# Reading an antibody interface with a bacterial PCI domain protein

The most distinctive residue at this site is a lysine, a positive charge on a short loop that leads into a helix rich in aspartate and glutamate. The target is a PCI domain-containing protein from Bacillales, possibly just one domain of it, and the binder is an antibody Fv. All structures and binding changes here come from computation, and none has been observed experimentally.

Target sequence: MEKELLYQRVQSMIISSAKKPKYSALSTVKIADLFGVKPDIIEDMLQELINEGRLRKDKLTEAPNYEVYSLP

Starting Fv: VH: EVQLVESGGGLVQPGGSLRLSCAASGFTIRDYKMHWVRQAPGKGLEWVAYIYPSRGWIYYADSVKGRFTISADTSKNTAYLQMNSLRAEDTAVYYCARVEVKKIGGFYYYSGMDYWGQGTLVTVSS VL: DIQMTQSPSSLSASVGDRVTITCRASQSVNNYLAWYQQKPGKAPKLLIYSASTLHSGVPSRFSGSRSGTDFTLTISSLQPEDFATYYCQQGYYGRDTFGQGTKVEIK

Backbone model:
């Protein structure tokens, strides 16, 4: 279950964050390399997790305005 | 009309370098995955590398990683393949091809390599 | 590493024959599978993408199908212009992979 392994990895990265509230910027290229798939596949799995209410995606309000992921 | 034109092929000694160009017209390469695919004489197709300039995604085949560098200059609408430390097994016709990056319902869709250039021959020989 | 295994490596057929070429992926590639036709001295041409979608301008005698990791290209009634080499290609994993090719020759 690649999507569940991805969720577990992303969840771990968020939980380990020192930020308040907790979030993580993701390198979809690095994650894609780890999983052996194209970054498109990682982005599609992340979008599925967002649609299922398991992840939240936001854009930071401070420059450089990175997109970040958090737990609902 | 979509067109891809490769150039920069030629004869080179082992250990030498060449830079291939893929000039595109009829579309903007920024929005496409641009691929290099090679074919050794009498052999099948071998994927080499791709770049997606819009996102900065770059991938290489293991056989060329560390020796070849793919790049794009979107202002010239041209992709490049810098080939260093060339070996005899790099001898091939090098094609460039594009893949449309398309989302349907927020998800990516695989479109295949819909346009190819006519290729440029690279010969690596003593 | 994912491997794409085509069979047969070559075949001989007559005009009007139904021709079937198979491609097996060593791992799931979902529907990220394309088929190409190549004639000698020419660049490949896209026939089928997303496993079963016919590319614009390709005759309807060509079709593609998927069963798990097995993919099939079918030519329902072979024409003289269809004698060529056919390649499958996966675009799911980080490194694209072509099958070794299937040459279709005149019987």
């Amino acid at each position: 279950m690649e999507k569940e392994l991805l969720y577990q990895r992303v969840q771990s990265m968020i939980i380990s964050s020192a930020k308040k509230p907790k979030y993580s910027a993701l390198s979809t290229v690095k994650i894609a390399d780890l999983f052996g798939v194209k970054p498109d596949i990682i982005e599609d799995m992340l979008q599925e997790l967002i649609n299922e209410g398991r992840l939240r995606k936001d854009k930071l309000t401070e420059a450089p305005n990175y997109e970040v992921y958090s737990l609902p | 009309e979509v067109q891809l034109v490769e150039s920069g092929g030629g004869l080179v000694q082992p250990g030498g370098s060449l830079r291939l160009s893929c000039a595109a017209s009829g579309f903007t390469i920024r929005d496409y995955k641009m691929h290099w695919v090679r074919q050794a004489p009498g052999k099948g197709l071998e994927w080499v590398a791709y770049i997606y300039p819009s996102r900065g995604w770059i991938y290489y085949a293991d056989s060329v990683k560390g020796r070849f560098t793919i790049s794009a200059d979107t202002s010239k609408n041209t992709a490049y393949l810098q080939m260093n430390s060339l070996r005899a097994e790099d001898t091939a016709v090098y094609y460039c091809a594009r893949v449309e990056v398309k989302k349907i319902g927020g998800f990516y869709y695989y479109s295949g390599m819909d346009y190819w250039g006519q290729g440029t021959l690279v010969t690596v020989s003593s | 590493d994912i491997q794409m295994t085509q069979s047969p490596s070559s075949l001989s057929a007559s005009v009007g024959d139904r021709v079937t070429i198979t491609c097996r992926a060593s791992q799931s590639v979902n529907n990220y599978l394309a088929w190409y036709q190549q004639k000698p001295g020419k660049a490949p041409k896209l026939l089928i993408y997303s496993a079963s979608t016919l590319h614009s301008g390709v005759p309807s005698r060509f079709s593609g199908s998927r069963s798990g990791t097995d993919f099939t290209l079918t030519i329902s009634s072979l024409q003289p212009e269809d004698f060529a080499t056919y390649y499958c290609q996966q675009g799911y994993y980080g490194r694209d992979t072509f099958g070794q090719g299937t040459k279709v020759e005149i019987k």

Numbering runs sequentially along each chain, with no antibody scheme. Binder residues are marked heavy-chain or light-chain, and the others belong to the target.

That lysine is K38. At the start, the light-chain CDR-L3 loop lies along G36, V37 and K38, while heavy-chain loops cover the helix from P39 to E48. Each step applies its replacements to the baseline, meaning the best design so far.

## 1. Heavy-chain Y50E and F107R

The predicted effect of heavy-chain Y50E with F107R is roughly neutral for binding, so the baseline stays. In CDR-H2, heavy-chain Y50 rests against K38, and glutamate turns that contact into a salt bridge. In CDR-H3, heavy-chain F107 covers D44, Q47 and E48, whereas arginine pairs with E48.

Both charges suit their partners, but the aromatic packing goes, as does the backbone hydrogen bond from light-chain G91 to K38. The gains and losses may simply cancel.

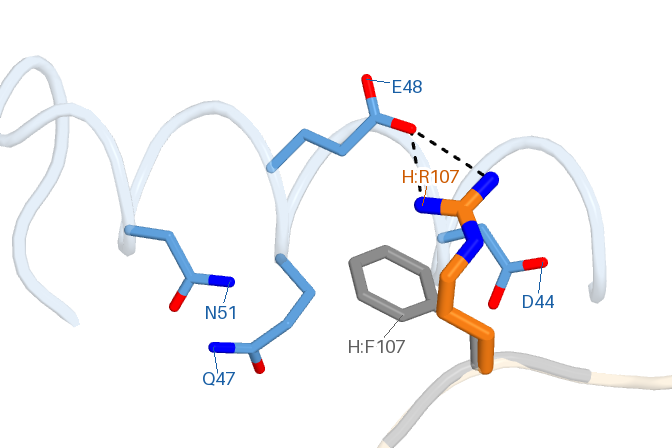
Heavy-chain F107R near D44, Q47, E48 and N51, with the old side chain gray, the new one orange and target residues blue. Each close-up shows one of several predicted models, with close polar atoms joined by dashes; only those that persist from model to model count as bonds in the text.

## 2. Heavy-chain F107Q and light-chain Y93E

The sequence containing heavy-chain F107Q and light-chain Y93E is predicted to bind far more loosely, and it is dropped. It yields no reliable pose, so the new contacts are unknown. The pair removes one ring from the helix and another from V37, and losing both surfaces could be too costly.

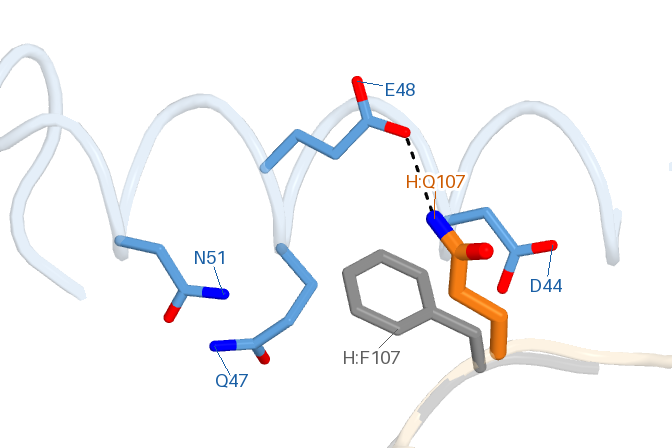
Heavy-chain F107Q with D44, Q47, E48 and N51.

## 3. Heavy-chain Y108H

Heavy-chain Y108H seems to enhance predicted affinity and becomes the baseline. This CDR-H3 tyrosine lies over D40, E43 and D44, hydrogen bonding to E43 and, through its backbone, to D44. Histidine keeps the packing and that backbone bond, and exchanges the E43 bond for bonds to D44 and the D40 backbone.

As a lone replacement, it earns the credit. A compact ring whose nitrogens can donate hydrogen bonds probably fits this acidic surface better.

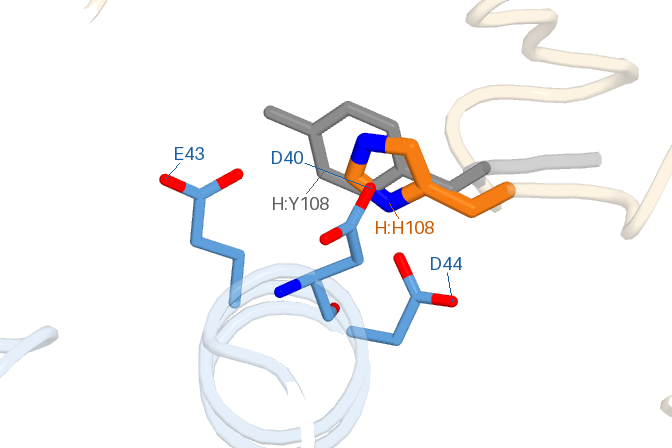
Heavy-chain Y108H beside D40, E43 and D44.

## 4. Light-chain Y32R and Y92F

With light-chain Y32R and Y92F, computed binding is about unchanged relative to the baseline, and neither is kept. Arginine at light-chain 32, in CDR-L1, preserves the contact with I41 and adds a salt bridge to D40. Phenylalanine at light-chain 92 still touches V37 and I41 and keeps the main-chain hydrogen bond with K38, suggesting the hydroxyl is dispensable. Light-chain G91 loses its bond to K38, which may offset the new charge pair.

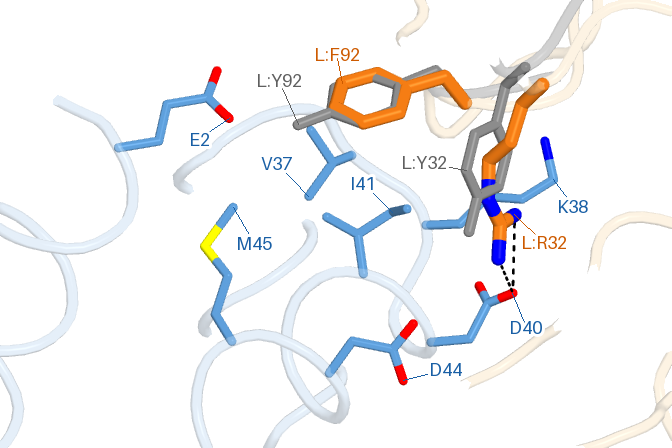
Light-chain Y92F and Y32R among E2, V37, K38, D40 and I41.

## 5. Heavy-chain K33E and H108W

The heavy-chain K33E and H108W replacements sharply reduce predicted affinity and are discarded. The complex cannot be placed with confidence, but chemistry offers a suspect at each position. Heavy-chain K33, in CDR-H1, forms a salt bridge with D40, which glutamate would repel. Tryptophan is much bulkier than histidine and may not reproduce its hydrogen bonds. Either could be responsible.

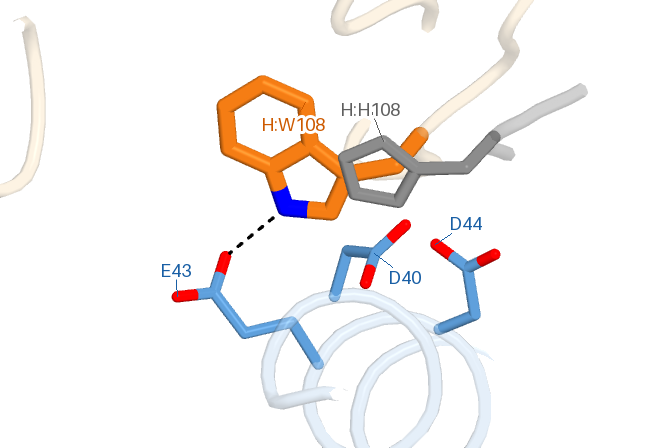
Heavy-chain H108W with D40, E43 and D44.

## 6. Heavy-chain F107Y and light-chain G91M

Carrying heavy-chain F107Y and light-chain G91M, the binder is expected to attach less firmly, so the baseline holds. The tyrosine gains a hydrogen bond to E48 but stops touching Q47, while the methionine preserves the backbone bond to K38. Nearby, heavy-chain Y110 now reaches K38 and D40, and heavy-chain W57 loses E43.

The contacts don't clearly explain the decline. A long side chain at light-chain 91 might be pushing its neighbors around.

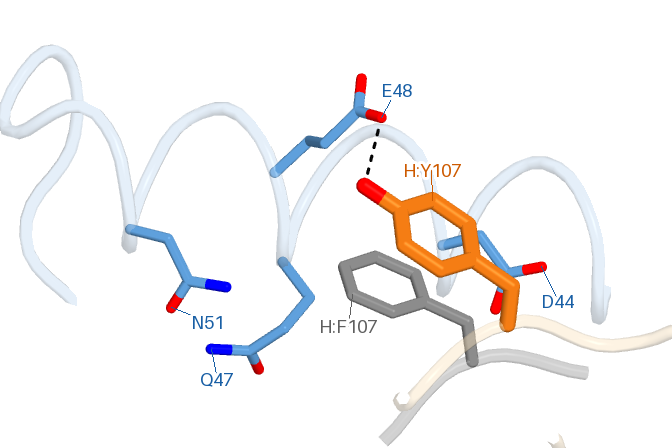
Heavy-chain F107Y next to D44, Q47, E48 and N51.

## 7. Heavy-chain Y110I and light-chain Y93F

Heavy-chain Y110I with light-chain Y93F has a favorable predicted effect on binding, and both join the baseline. The CDR-H3 tyrosine has no steady target contact, whereas isoleucine settles against D40. The light-chain phenylalanine retains the V37 contact and the backbone bond to K38. Heavy-chain H108 also picks up a hydrogen bond to E43.

The smaller, branched residue may help CDR-H3 seat on the helix, though neither replacement is tested alone.

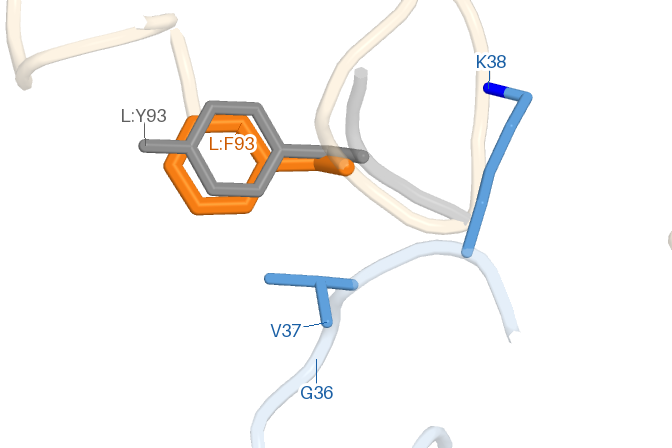
Light-chain Y93F alongside G36, V37 and K38.

## 8. Heavy-chain Y50F and I110L

The sequence containing heavy-chain Y50F and I110L binds about as tightly in the prediction and is not adopted. Phenylalanine lies against K38 just as tyrosine does, so the ring appears sufficient there. Leucine only grazes D40, and heavy-chain H108 loses its bond to the D40 backbone, with no clear overall cost.

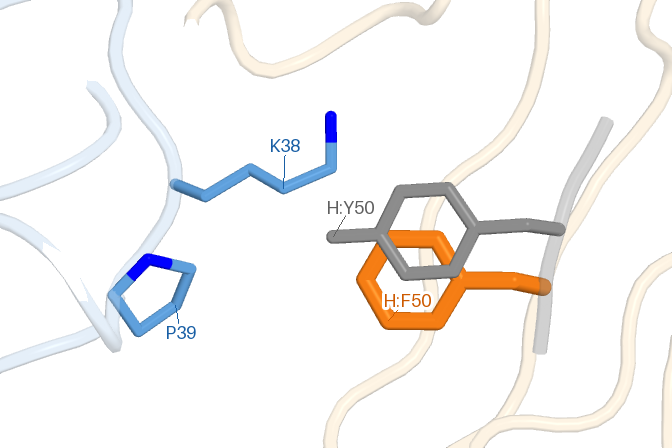
Heavy-chain Y50F with K38 and P39.

## 9. Heavy-chain G106E and light-chain G91Q

Heavy-chain G106E with light-chain G91Q seems to diminish modelled affinity severely, and the pair is dropped. No trustworthy pose emerges. Heavy-chain G106 skims D44 and Q47, so glutamate there would bring negative charge toward an acidic helix. Glutamine adds bulk where light-chain G91 bonds to K38. Losing either glycine could also restrict its loop's shape.

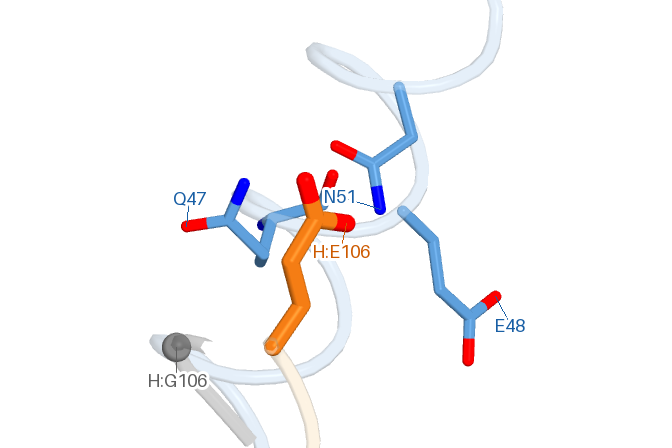
Heavy-chain G106E laid onto the earlier design's pose, near Q47, E48 and N51.

## 10. Heavy-chain W57F

With heavy-chain W57F, computed binding weakens relative to the baseline, so tryptophan stays. Its broad indole extends from CDR-H2 across V29, P39, D40 and E43, while phenylalanine reaches only P39. Being aromatic is apparently not enough here, because this patch calls for the larger ring system.

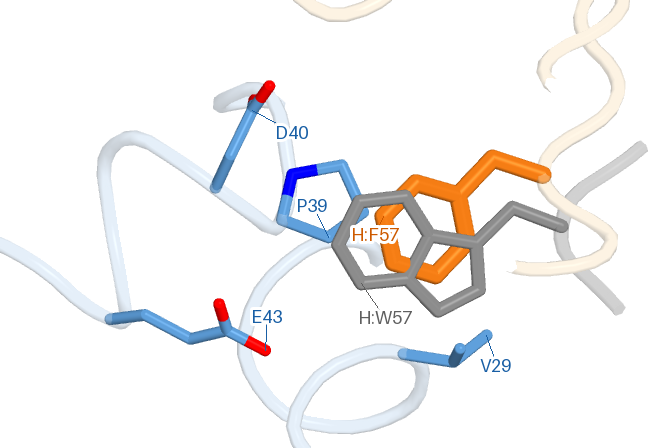
Heavy-chain W57F facing V29, P39, D40 and E43.

## 11. Light-chain Y92I

The light-chain Y92I replacement greatly reduces predicted affinity and is not kept. Isoleucine holds on to I41 and the main-chain bond with K38 but loses V37. Next door, light-chain F93 loses its backbone bond to K38.

Phenylalanine preserves both hydrophobic contacts in step 4. A flat ring therefore seems to span V37 and I41, and perhaps steady CDR-L3, in a way this branched side chain cannot.

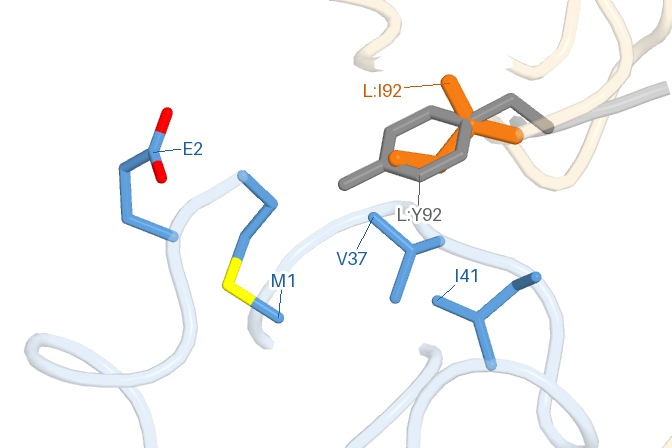
Light-chain Y92I with M1, E2, V37 and I41.

## 12. Light-chain G91S and G94L

Carrying light-chain G91S and G94L, the binder is expected to attach more firmly, and this becomes the baseline. Serine maintains the backbone bond to K38. Leucine keeps the glycine's main-chain bond with G36 and adds packing against A32, G36 and V37.

Covering that small nonpolar patch is the likeliest source of the gain, although a contribution from serine cannot be excluded.

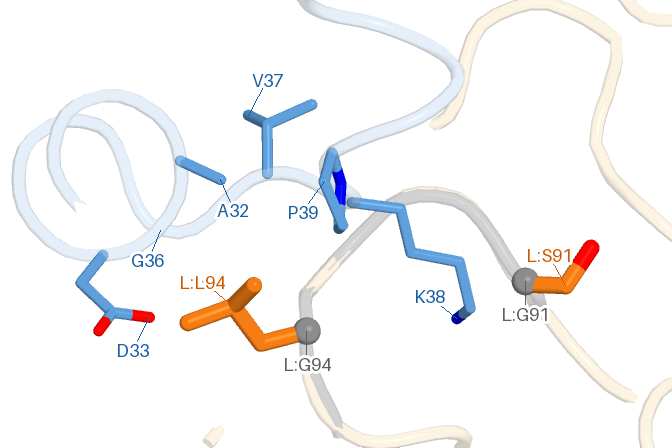
Light-chain G94L and G91S around A32, G36, V37 and K38.

## 13. Light-chain Y32K

The predicted effect of light-chain Y32K is close to neutral, and tyrosine remains. Lysine touches I41 as the ring does, presumably through its hydrocarbon stem, and forms no salt bridge. Light-chain F93, which has slipped off V37 in the current baseline, regains that contact. Light-chain 32 apparently needs no ring.

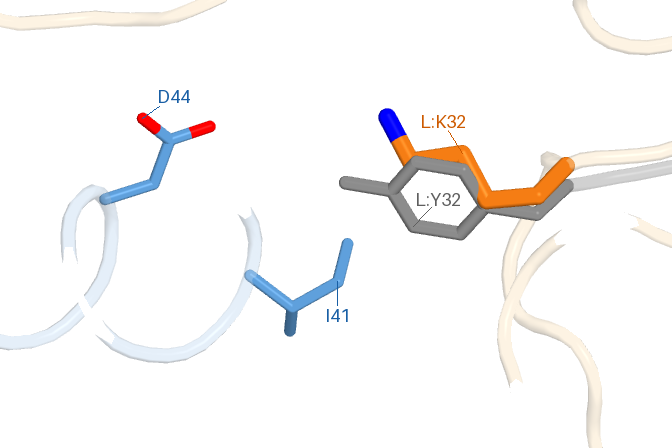
Light-chain Y32K near I41 and D44.

## 14. Heavy-chain I110N and light-chain F93L

The sequence containing heavy-chain I110N and light-chain F93L is computed to bind with much the same tightness, leaving the baseline in place. Asparagine swaps packing against D40 for a hydrogen bond to it, plausibly an even trade. Leucine keeps the bond from light-chain 93 to K38, which uses the backbone and so need not depend on a ring.

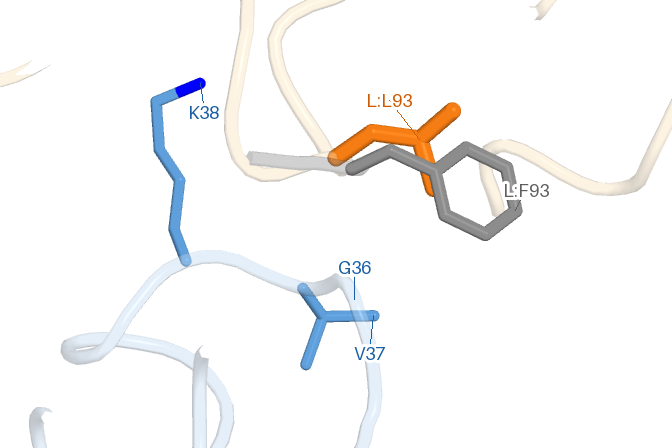
Light-chain F93L beside G36, V37 and K38.

## 15. Light-chain S91K and D96F

Light-chain S91K with D96F seems to diminish predicted affinity drastically, and both are discarded. Light-chain D96 forms a salt bridge with K38, which phenylalanine can only lean against. The new lysine keeps the backbone bond but brings another positive charge into the neighborhood.

The pose shifts: heavy-chain Y50 and light-chain F93 let go of K38, and heavy-chain I110 leaves D40. The pocket around the target lysine probably no longer complements its charge.

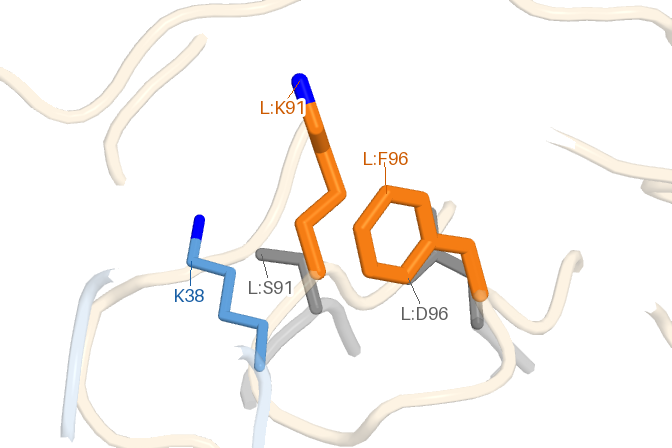
Light-chain S91K and D96F around K38.

## 16. Light-chain F93Y and D96A

With light-chain F93Y and D96A, modelled binding weakens relative to the baseline, which is retained. Tyrosine touches V37 but lacks the backbone bond to K38, and alanine makes no lasting contact. K38 loses its salt bridge and its contact with heavy-chain Y50, and ends up near the like charge of heavy-chain K33.

Both variants lacking light-chain D96 fare worse, which points to the aspartate, though each carries another replacement.

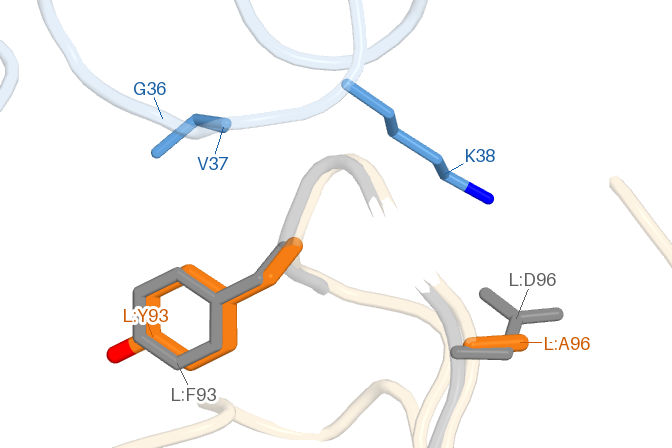
Light-chain F93Y and D96A with G36, V37 and K38.

## 17. Heavy-chain R55H and light-chain Y32M

The heavy-chain R55H and light-chain Y32M replacements are about neutral for predicted affinity and are not carried forward. Histidine gives up the arginine's CDR-H2 salt bridge with E43, while methionine maintains contact with I41. Light-chain Y92 moves its hydrogen bond from E2 to the M1 backbone, and light-chain F93 touches V37 again. Either that salt bridge contributes little or the other changes compensate.

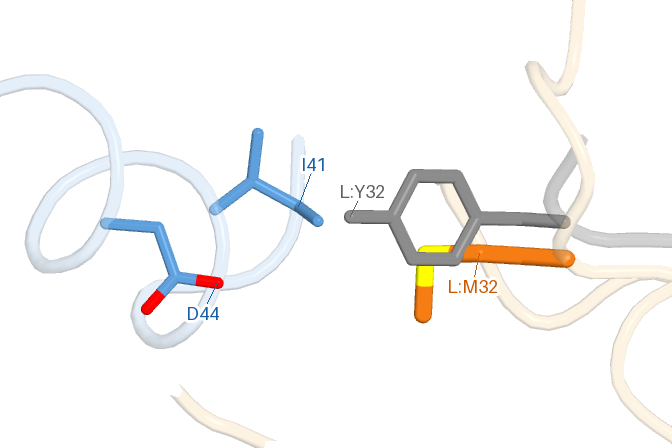
Light-chain Y32M next to I41 and D44.

## What this target wants from a binder

The best design is the baseline from step 12, predicted to bind far better than the start and with a confidently modelled interface. It carries heavy-chain Y108H and Y110I, plus light-chain G91S, Y93F and G94L.

Final Fv: VH: EVQLVESGGGLVQPGGSLRLSCAASGFTIRDYKMHWVRQAPGKGLEWVAYIYPSRGWIYYADSVKGRFTISADTSKNTAYLQMNSLRAEDTAVYYCARVEVKKIGGFHYISGMDYWGQGTLVTVSS VL: DIQMTQSPSSLSASVGDRVTITCRASQSVNNYLAWYQQKPGKAPKLLIYSASTLHSGVPSRFSGSRSGTDFTLTISSLQPEDFATYYCQQSYFLRDTFGQGTKVEIK

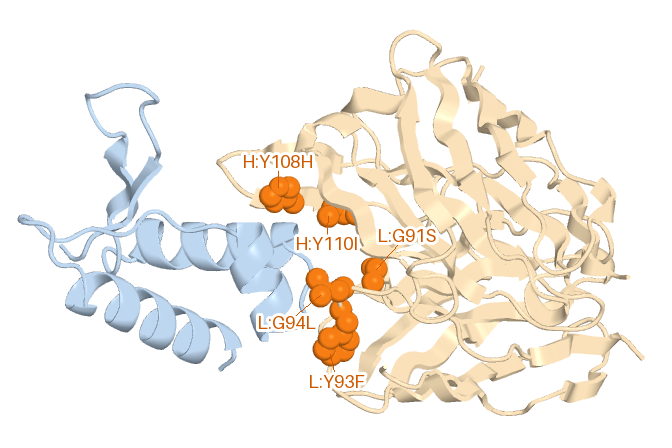
The final complex, with the target pale blue, the binder pale orange and side chains that differ from the start as orange spheres.

Around the K38 loop, the predictions favor an acidic partner at light-chain 96 and CDR-L3 backbone hydrogen bonds to K38 and G36. They also favor an aromatic ring at light-chain 92 across V37 and I41, and leucine at light-chain 94 over A32. Light-chain 91 looks best kept small, since every variant with a long side chain there does worse, though always alongside another replacement.

On the acidic helix, they favor tryptophan at heavy-chain 57 and hydrogen-bonding histidine at heavy-chain 108. The best design also keeps heavy-chain K33 opposite D40, heavy-chain F107 over D44, Q47 and E48, and a medium-sized residue at heavy-chain 110. Light-chain 32 and heavy-chain 50 appear more forgiving.

The predictions argue against shrinking heavy-chain W57, removing the ring at light-chain 92 or leaving K38 without a countercharge. Less directly, they discourage aiming acidic side chains at the helix. Added salt bridges bring no clear predicted gain here, while the improvements come with closer packing and well-placed hydrogen bonds.